# Mutations in a minibinder against a Cytophagales sorting-domain protein

The surface covered by the starting binder comprised a set of strands and loops in the first half of the target and a largely hydrophobic patch nearer its C-terminus. The target was a secretion system C-terminal sorting domain-containing protein from Cytophagales, and the binder was a 67-residue miniprotein. All structures and binding changes came from computational prediction, and none was measured.

Target sequence: MKKSLLFSAALLMGMSAAFAQEYPVSQEIARSMKSGAAVQEKAVEYIVARNEVQSGASVSYEAGRSIVLQPGFTAQPGAVFEATIANVVSRPASPEANAVMTVAAAPNPFADQTIVEYRLPESSRVSRTLTDVRGNIIEQTSTEDVQAAGQYKVNVRGGNLPTGIYIYQIHTDKGTKSVRLMKQ

Starting binder: MTIREEYIKLLEKLLEAAEDDLSRWITVYGDEDEPPYFFPYVKGLKDKELRKEAEDFMKKYFGVRLA

Modelled complex:
């Protein structure tokens, strides 16, 4: 019980007086967390993990945008594992913090069609997926070639789609952005 | 009812209550050939009972506490 206090005190030492901690924009976590470990991992935007959290470990991941627990990730019975989406404040923003893809759709809700607009901050291979809430793929495309940095528009023609909620996703090497589309 | 069926019912409710921007989420992968379990950001939900339902699901089936 009291051992976690030492780790908490160390983590809080510089928060009020100065921005003593720098956190990465993204972090990949592959090392296992053994029994008795008390670990907090933070990233400004993304954490991707495929590690084991063993029984008796106490682990917290915190990211500003998303946490992905990939195949191979486990939290064993008897472990304490938390995942938190919250603002992670870092010393002067990493140059990488300004290189975030954006995605939006308009009109939304839509009747017949909508335009999904996305911005690539850097060249990337892009995969785009439209699914319903059950995970059925309605439309999927990918580029074989790298798309240059820039702004892109995709027309989603959904006039024949049943009224309901759909998920449009843009996947790149740096992550995935998703937008809820509402078909009238 | 299977875990996947329970999840789909929960996801439908979460997506109905969510904002259009689904960029904040937690994803948990199961078996390699199984679709992932995607959870949009739930901390800002006005519906406290729905938020608790999502938190309970993640803890029960994956041992993950959403904080």
């Amino acid at each position: 019980m009291k051992k976690s206090l030492l780790f908490s005190a160390a983590l809080l030492m510089g928060m009020s007086a100065a921005f003593a901690q720098e956190y990465p924009v993204s972090q990949e976590i592959a090392r296992s967390m053994k029994s008795g470990a008390a670990v907090q991992e933070k990233a400004v935007e993304y954490i991707v993990a495929r590690n084991e959290v063993q029984s008796g470990a106490s682990v917290s991941y915190e990211a500003g945008r998303s946490i992905v627990l990939q195949p191979g990730f486990t939290a064993q019975p008897g472990a304490v594992f938390e995942a938190t989406i919250a603002n992670v404040v870092s010393r002067p923003a990493s140059p990488e913090a300004n290189a975030v893809m954006t995605v939006a759709a308009a009109p939304n809700p839509f009747a017949d069609q909508t335009i999904v607009e996305y911005r690539l901050p850097e060249s990337s291979r892009v995969s785009r997926t439209l699914t319903d809430v059950r995970g059925n793929i309605i439309e999927q495309t990918s580029t074989e070639d790298v798309q240059a940095a820039g702004q892109y528009k995709v027309n989603v023609r959904g006039g024949n789609l049943p009224t309901g909620i759909y998920i449009y996703q843009i996947h790149t090497d740096k992550g995935t952005k998703s937008v809820r589309l509402m078909k009238q | 009812m299977t875990i996947r069926e329970e999840y789909i019912k929960l996801l439908e409710k979460l997506l109905e209550a969510a904002e259009d921007d689904l960029s904040r989420w937690i994803t948990v992968y199961g078996d390699e050939d199984e679709p992932p379990y995607f959870f949009p950001y739930v901390k800002g939900l006005k519906d406290k009972e729905l938020r608790k339902e999502a938190e309970d699901f993640m803890k029960k089936y994956f041992g993950v506490r959403l904080a």

The binder's first strand, W25 to Y29, paired through its backbone with target R65, I67 and L69, while its tail paired with target F81 and A83. Its first helix and the following loop lay against the other patch, around target V133, I165 and R180. Each step was compared with the parent sequence, meaning the best design up to that point.

## Step 1: L15Y

Against the parent sequence, L15Y was predicted to leave a poorer binder. Binder L15, in the first helix, had packed against target V133, I165 and I167 and made a backbone hydrogen bond to target R180. The variant could not be placed reliably on the target. A rigid ring with a polar tip may have fitted this aliphatic patch less well than leucine.

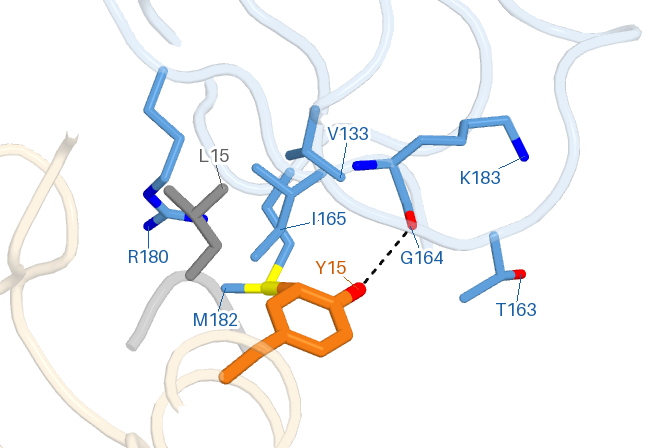
L15Y is shown near target V133, I165 and R180, with the old side chain in gray, the new one in orange and target residues in blue. These views use one predicted model apiece and draw its polar contacts as dashes; the description keeps to bonds found in a majority of the models.

## Step 2: L15A/F62Y/A67S

One would expect the L15A/F62Y/A67S variant to bind more weakly than the parent sequence. Binder L15 had rested on the aliphatic patch, F62 in the second helix had grazed target A75, and the terminal A67 had packed against target E82 and paired with A83. No dependable binding geometry emerged. Shortening L15 plausibly cost hydrophobic contact, but its effect could not be separated from those of the added hydroxyl groups.

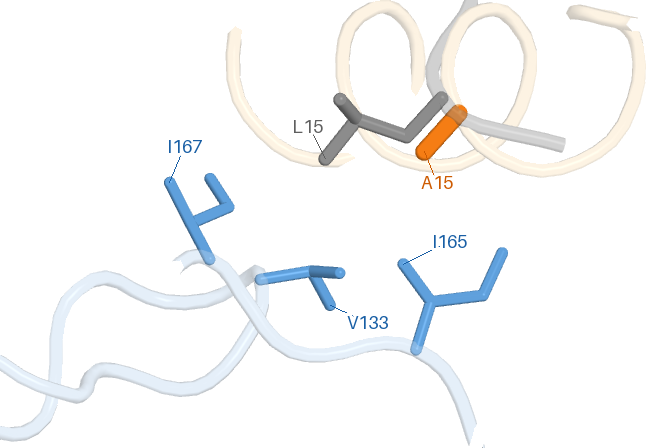
L15A is shown with target V133, I165 and I167, with the variant laid onto the earlier design's pose.

## Step 3: R24E

Relative to the parent sequence, R24E gave weaker predicted binding. Binder R24, in the loop leading into the first strand, had packed against target R65 and I85, and the variant's placement was uncertain. Although glutamate might seem a natural partner for the target arginine, the result suggested that the long side chain mattered more than a complementary charge.

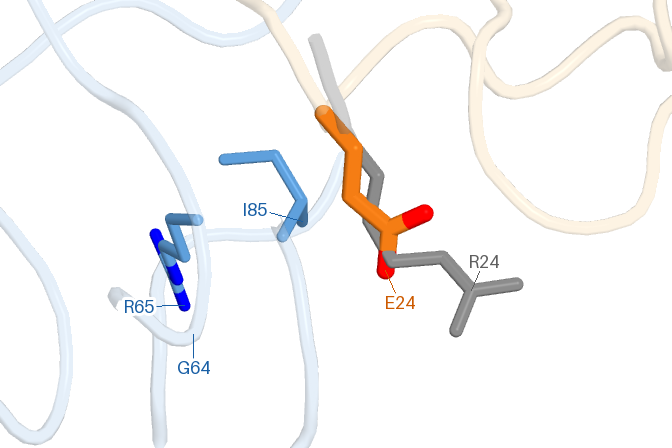
R24E is shown with target G64, R65 and I85.

## Step 4: G63N

G63N was a predicted improvement on the parent sequence. Binder G63, in the loop after the second helix, had only brushed target A75 and F81. Asparagine packed against A75 and hydrogen-bonded to the backbone of target A75 and Q76, so its amide probably supplied partners for exposed peptide groups in this target loop.

The binder also shifted. Its W25 gained a backbone hydrogen bond with target S66, while E12 and L15 lost contacts with the C-terminal patch. G63N was carried forward.

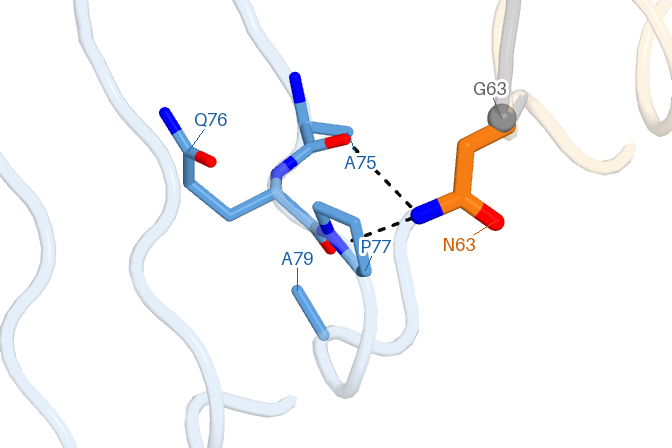
G63N is shown with target A75, Q76, P77 and A79, with the old binder laid onto the new pose.

## Step 5: L15R/F38Y/V64L

With L15R/F38Y/V64L, predicted affinity was greatly diminished versus the parent sequence. By this stage binder L15 had no persistent target contact, F38 in the second strand packed against target R180, and V64 in the tail packed against target F81. The variant yielded no trustworthy complex, leaving it unclear whether the new charge, the added hydroxyl or the longer aliphatic side chain was responsible.

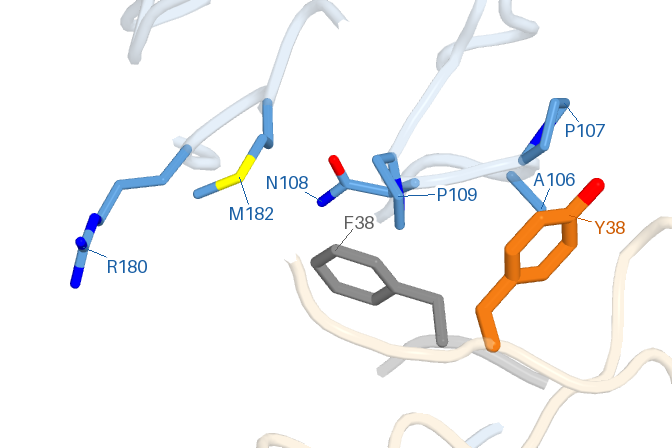
F38Y is shown with target P107, N108, R180 and M182.

## Step 6: N63V

Modelled affinity following N63V turned out far lower. Binder N63 had hydrogen-bonded to the backbone of target A75 and Q76, and with valine the binder had no well-defined position. Valine's side chain cannot make those bonds. It also tolerates fewer backbone conformations than glycine or asparagine, which may have added strain to the loop.

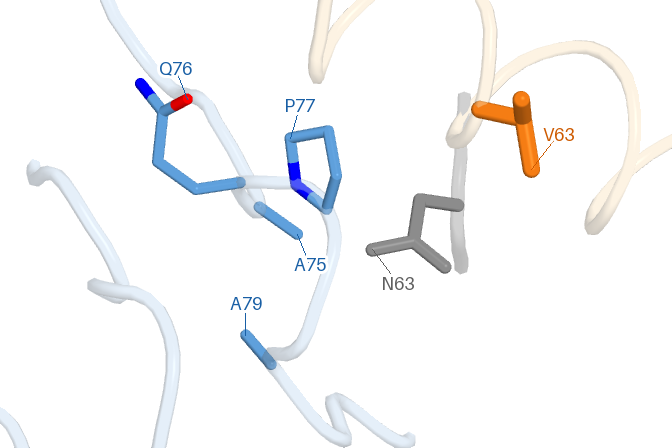
N63V is shown with target A75, Q76, P77 and A79, with the variant laid onto the earlier design's pose.

## Step 7: I26M

Against the parent sequence, I26M was predicted to leave a much poorer binder. Binder I26, in the paired first strand, had packed against target A83 and I85, whereas the variant could not be positioned with confidence. Methionine is also hydrophobic, but it is flexible and unbranched, so shape or strand preference appeared to matter here.

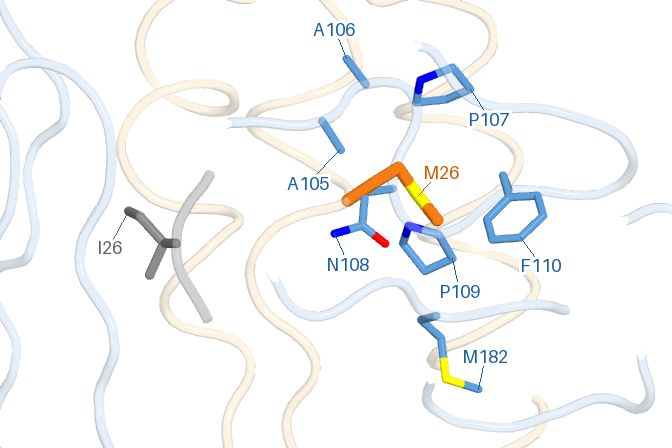
I26M is shown near target P107, N108, P109 and F110, with the variant laid onto the earlier design's pose.

## Step 8: I26M/Y41L/F62L

One would expect I26M/Y41L/F62L to bind far more weakly than the parent sequence. Binder I26 and the loop residue Y41 had both packed against target I85, and F62 had lightly touched target A75. Again no reliable complex formed in the model. I26M alone had produced a large predicted loss, so the result showed only that the two leucines did not rescue it.

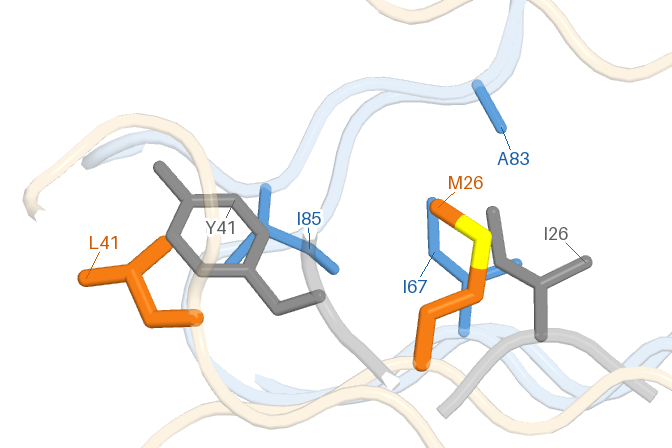
I26M and Y41L are shown with target I67, A83 and I85.

## Step 9: V64I

V64I and the parent sequence were about equivalent in predicted binding. Isoleucine kept binder V64's contact with target F81 and also reached target L69. This hydrophobic site apparently had room for an extra carbon but gained little from it, and valine was kept.

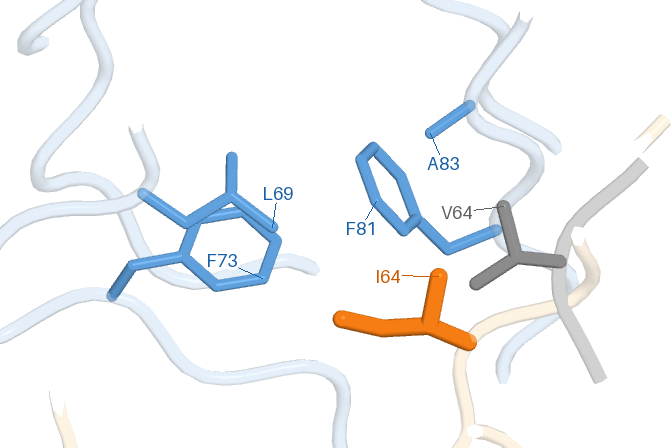
V64I is shown with target L69, F73, F81 and A83.

## Step 10: L11M

L11M brought essentially no predicted change from the parent sequence. Neither leucine nor methionine at this position in the binder's first helix held a lasting contact with the target, consistent with a conservative exchange outside the interface. It was not adopted.

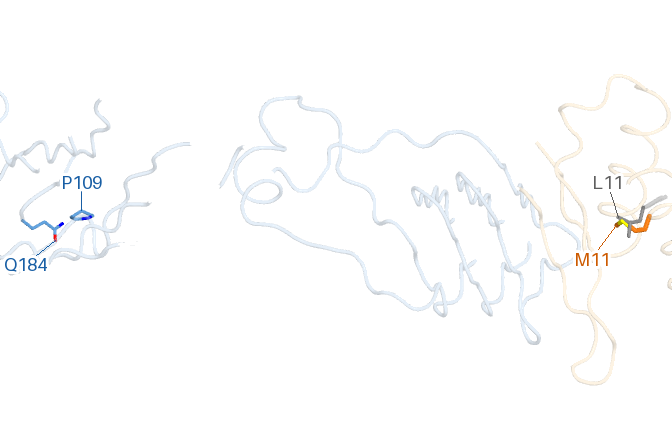
L11M is shown with target P109 and Q184.

## Step 11: L11N/L22K/Y29F

With L11N/L22K/Y29F, predicted affinity was roughly retained, although the binder moved. Binder position 11 remained out of contact, and loop position 22 went from no stable contact to a glancing one with target P109. Like tyrosine, F29 packed against target V68, Q70 and P71 and paired with L69, suggesting that the hydroxyl was dispensable. The parent sequence was kept.

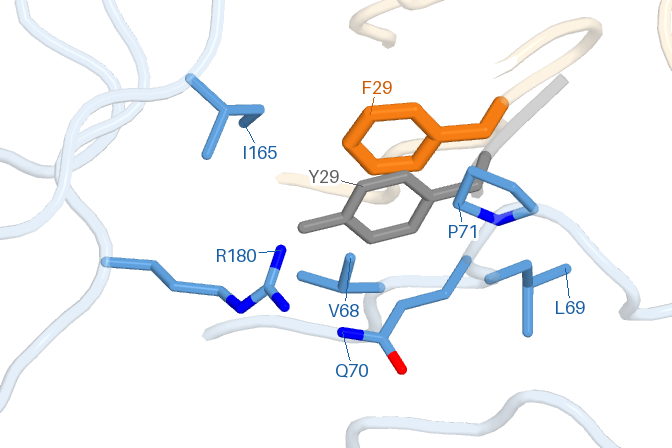
Y29F is shown with target V68, L69, Q70 and P71.

## Step 12: I26A

Computed affinity following I26A turned out far lower. Binder I26 had packed against target A83 and I85, and the alanine variant found no convincing placement. Alanine probably left that surface underfilled and, like methionine, lacked the β-branching that favors a strand.

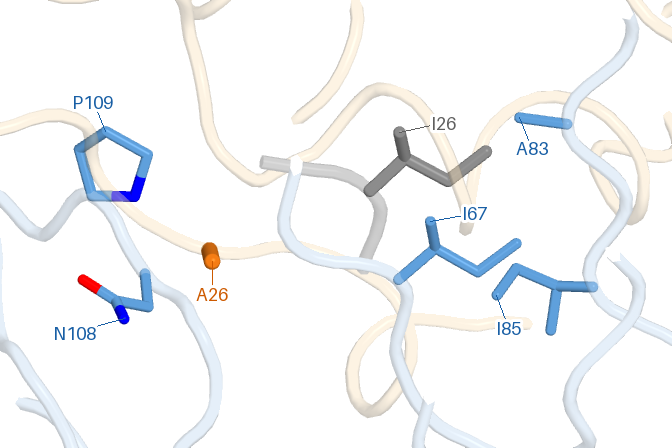
I26A is shown with target I67, A83 and I85, with the variant laid onto the earlier design's pose.

## Step 13: F38W

Against the parent sequence, F38W was predicted to leave a better binder. Binder F38 had packed against target R180, while tryptophan only skimmed target I167 and S178. The binder repositioned: E12 and L15 met target V133 and L15 regained I167, but W25 lost its bond with target S66 and I26 its contact with A83. Tryptophan's own contacts did not explain the gain, which may have come from the altered fit. F38W was carried forward.

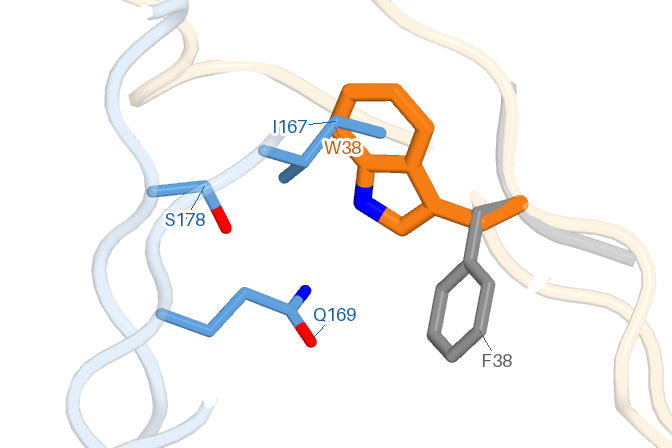
F38W is shown with target I167, Q169 and S178, with the old binder laid onto the new pose.

## Step 14: Y29F/Y41F/A67G

One would expect Y29F/Y41F/A67G to bind about as tightly as the parent sequence. Binder F29 and F41 preserved the tyrosines' contacts, suggesting that the rings did the packing. Binder G67 lost contact with target E82 but kept the backbone bond to A83. As the complex rearranged, binder I26 recovered target A83 and the first helix lost contacts with target V133 and R134. These mutations were not adopted.

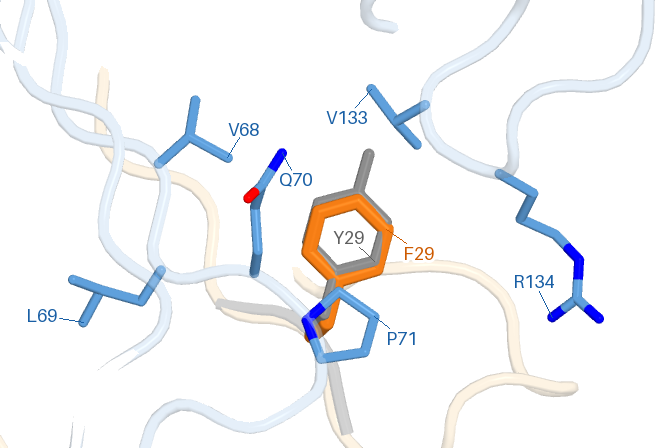
Y29F is shown with target V68, L69, Q70 and P71, with the old binder laid onto the new pose.

## Step 15: I26L

Relative to the parent sequence, I26L gave far weaker predicted binding. Binder I26 had packed against target I85, whereas leucine packed against target I67. Binder R65 gained a salt bridge with target E82 and lost contact with V80. Leucine matches isoleucine in size but branches farther from the backbone, so the three substitutions at this position together pointed to a need for isoleucine's β-branched shape.

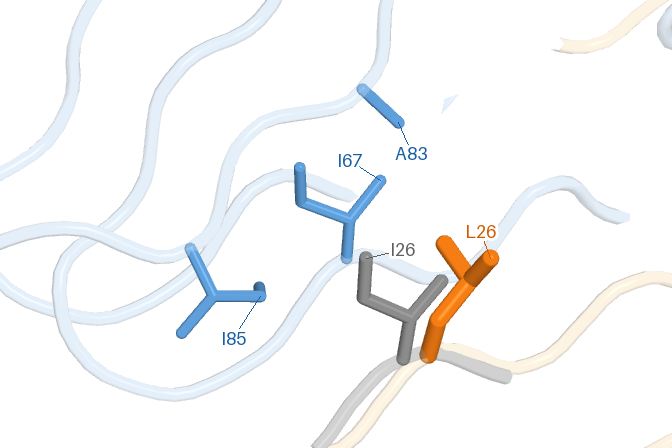
I26L is shown with target I67, A83 and I85.

## Step 16: I8E/E55K/A67G

I8E/E55K/A67G was a predicted improvement on the parent sequence. Binder I8, in the first helix, had packed against target R134, but E8 made no sustained contact. Position 55, in the second helix, had none before or after. Binder G67 again gave up target E82 while remaining paired with A83.

The binder shifted, restoring the contact of I26 with target A83 and removing helix contacts with target V133 and I165. Similar changes in step 14 had brought no predicted gain, so the contacts did not account for this one, and no single mutation could be credited. All three were carried forward.

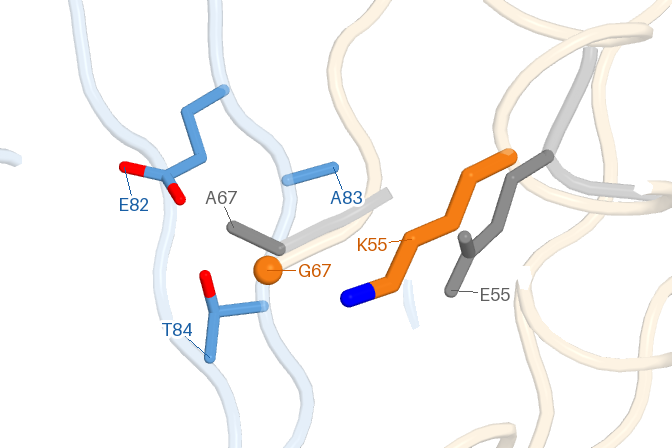
A67G and E55K are shown with target E82, A83 and T84.

## The resulting design

The best design overall carried I8E/F38W/E55K/G63N/A67G. It was predicted to bind far better than the starting binder, with a confidently modelled interface.

Final binder: MTIREEYEKLLEKLLEAAEDDLSRWITVYGDEDEPPYWFPYVKGLKDKELRKEAKDFMKKYFNVRLG

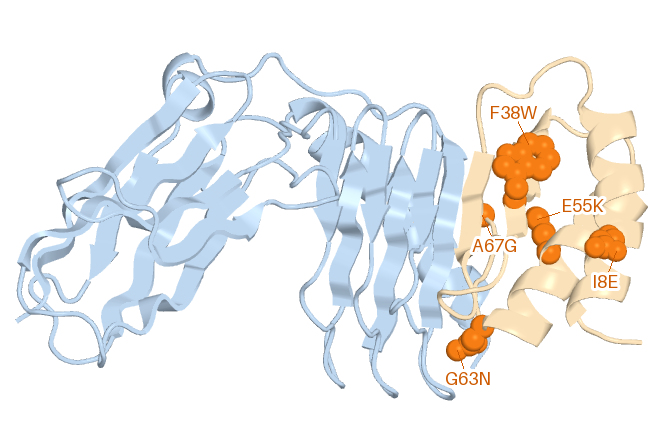
The whole final complex is shown with the target in pale blue, the binder in pale orange and side chains that differ from the start as orange spheres.

## What the predictions favored for this target

The predictions favored backbone pairing along two target segments. Binder W25, T27 and Y29 paired with target R65, I67 and L69, while binder R65 and G67 paired with target F81 and A83. The first helix's contacts with the C-terminal patch were absent from the final interface.

Among binder side chains, the clearest preferences were isoleucine at 26, against target I67, A83 and I85, and asparagine at 63, bonded to the backbone of target A75, Q76 and A79. Arginine was preferred to glutamate at 24, and tryptophan to phenylalanine at 38, perhaps indirectly. Either tyrosine or phenylalanine appeared adequate at 29 and 41, as did valine or isoleucine at 64, against target L69 and F81.

The substitutions to avoid, according to the predictions, were methionine, alanine or leucine at binder position 26, valine at 63, glutamate at 24 and, at least in the starting arrangement, tyrosine at 15.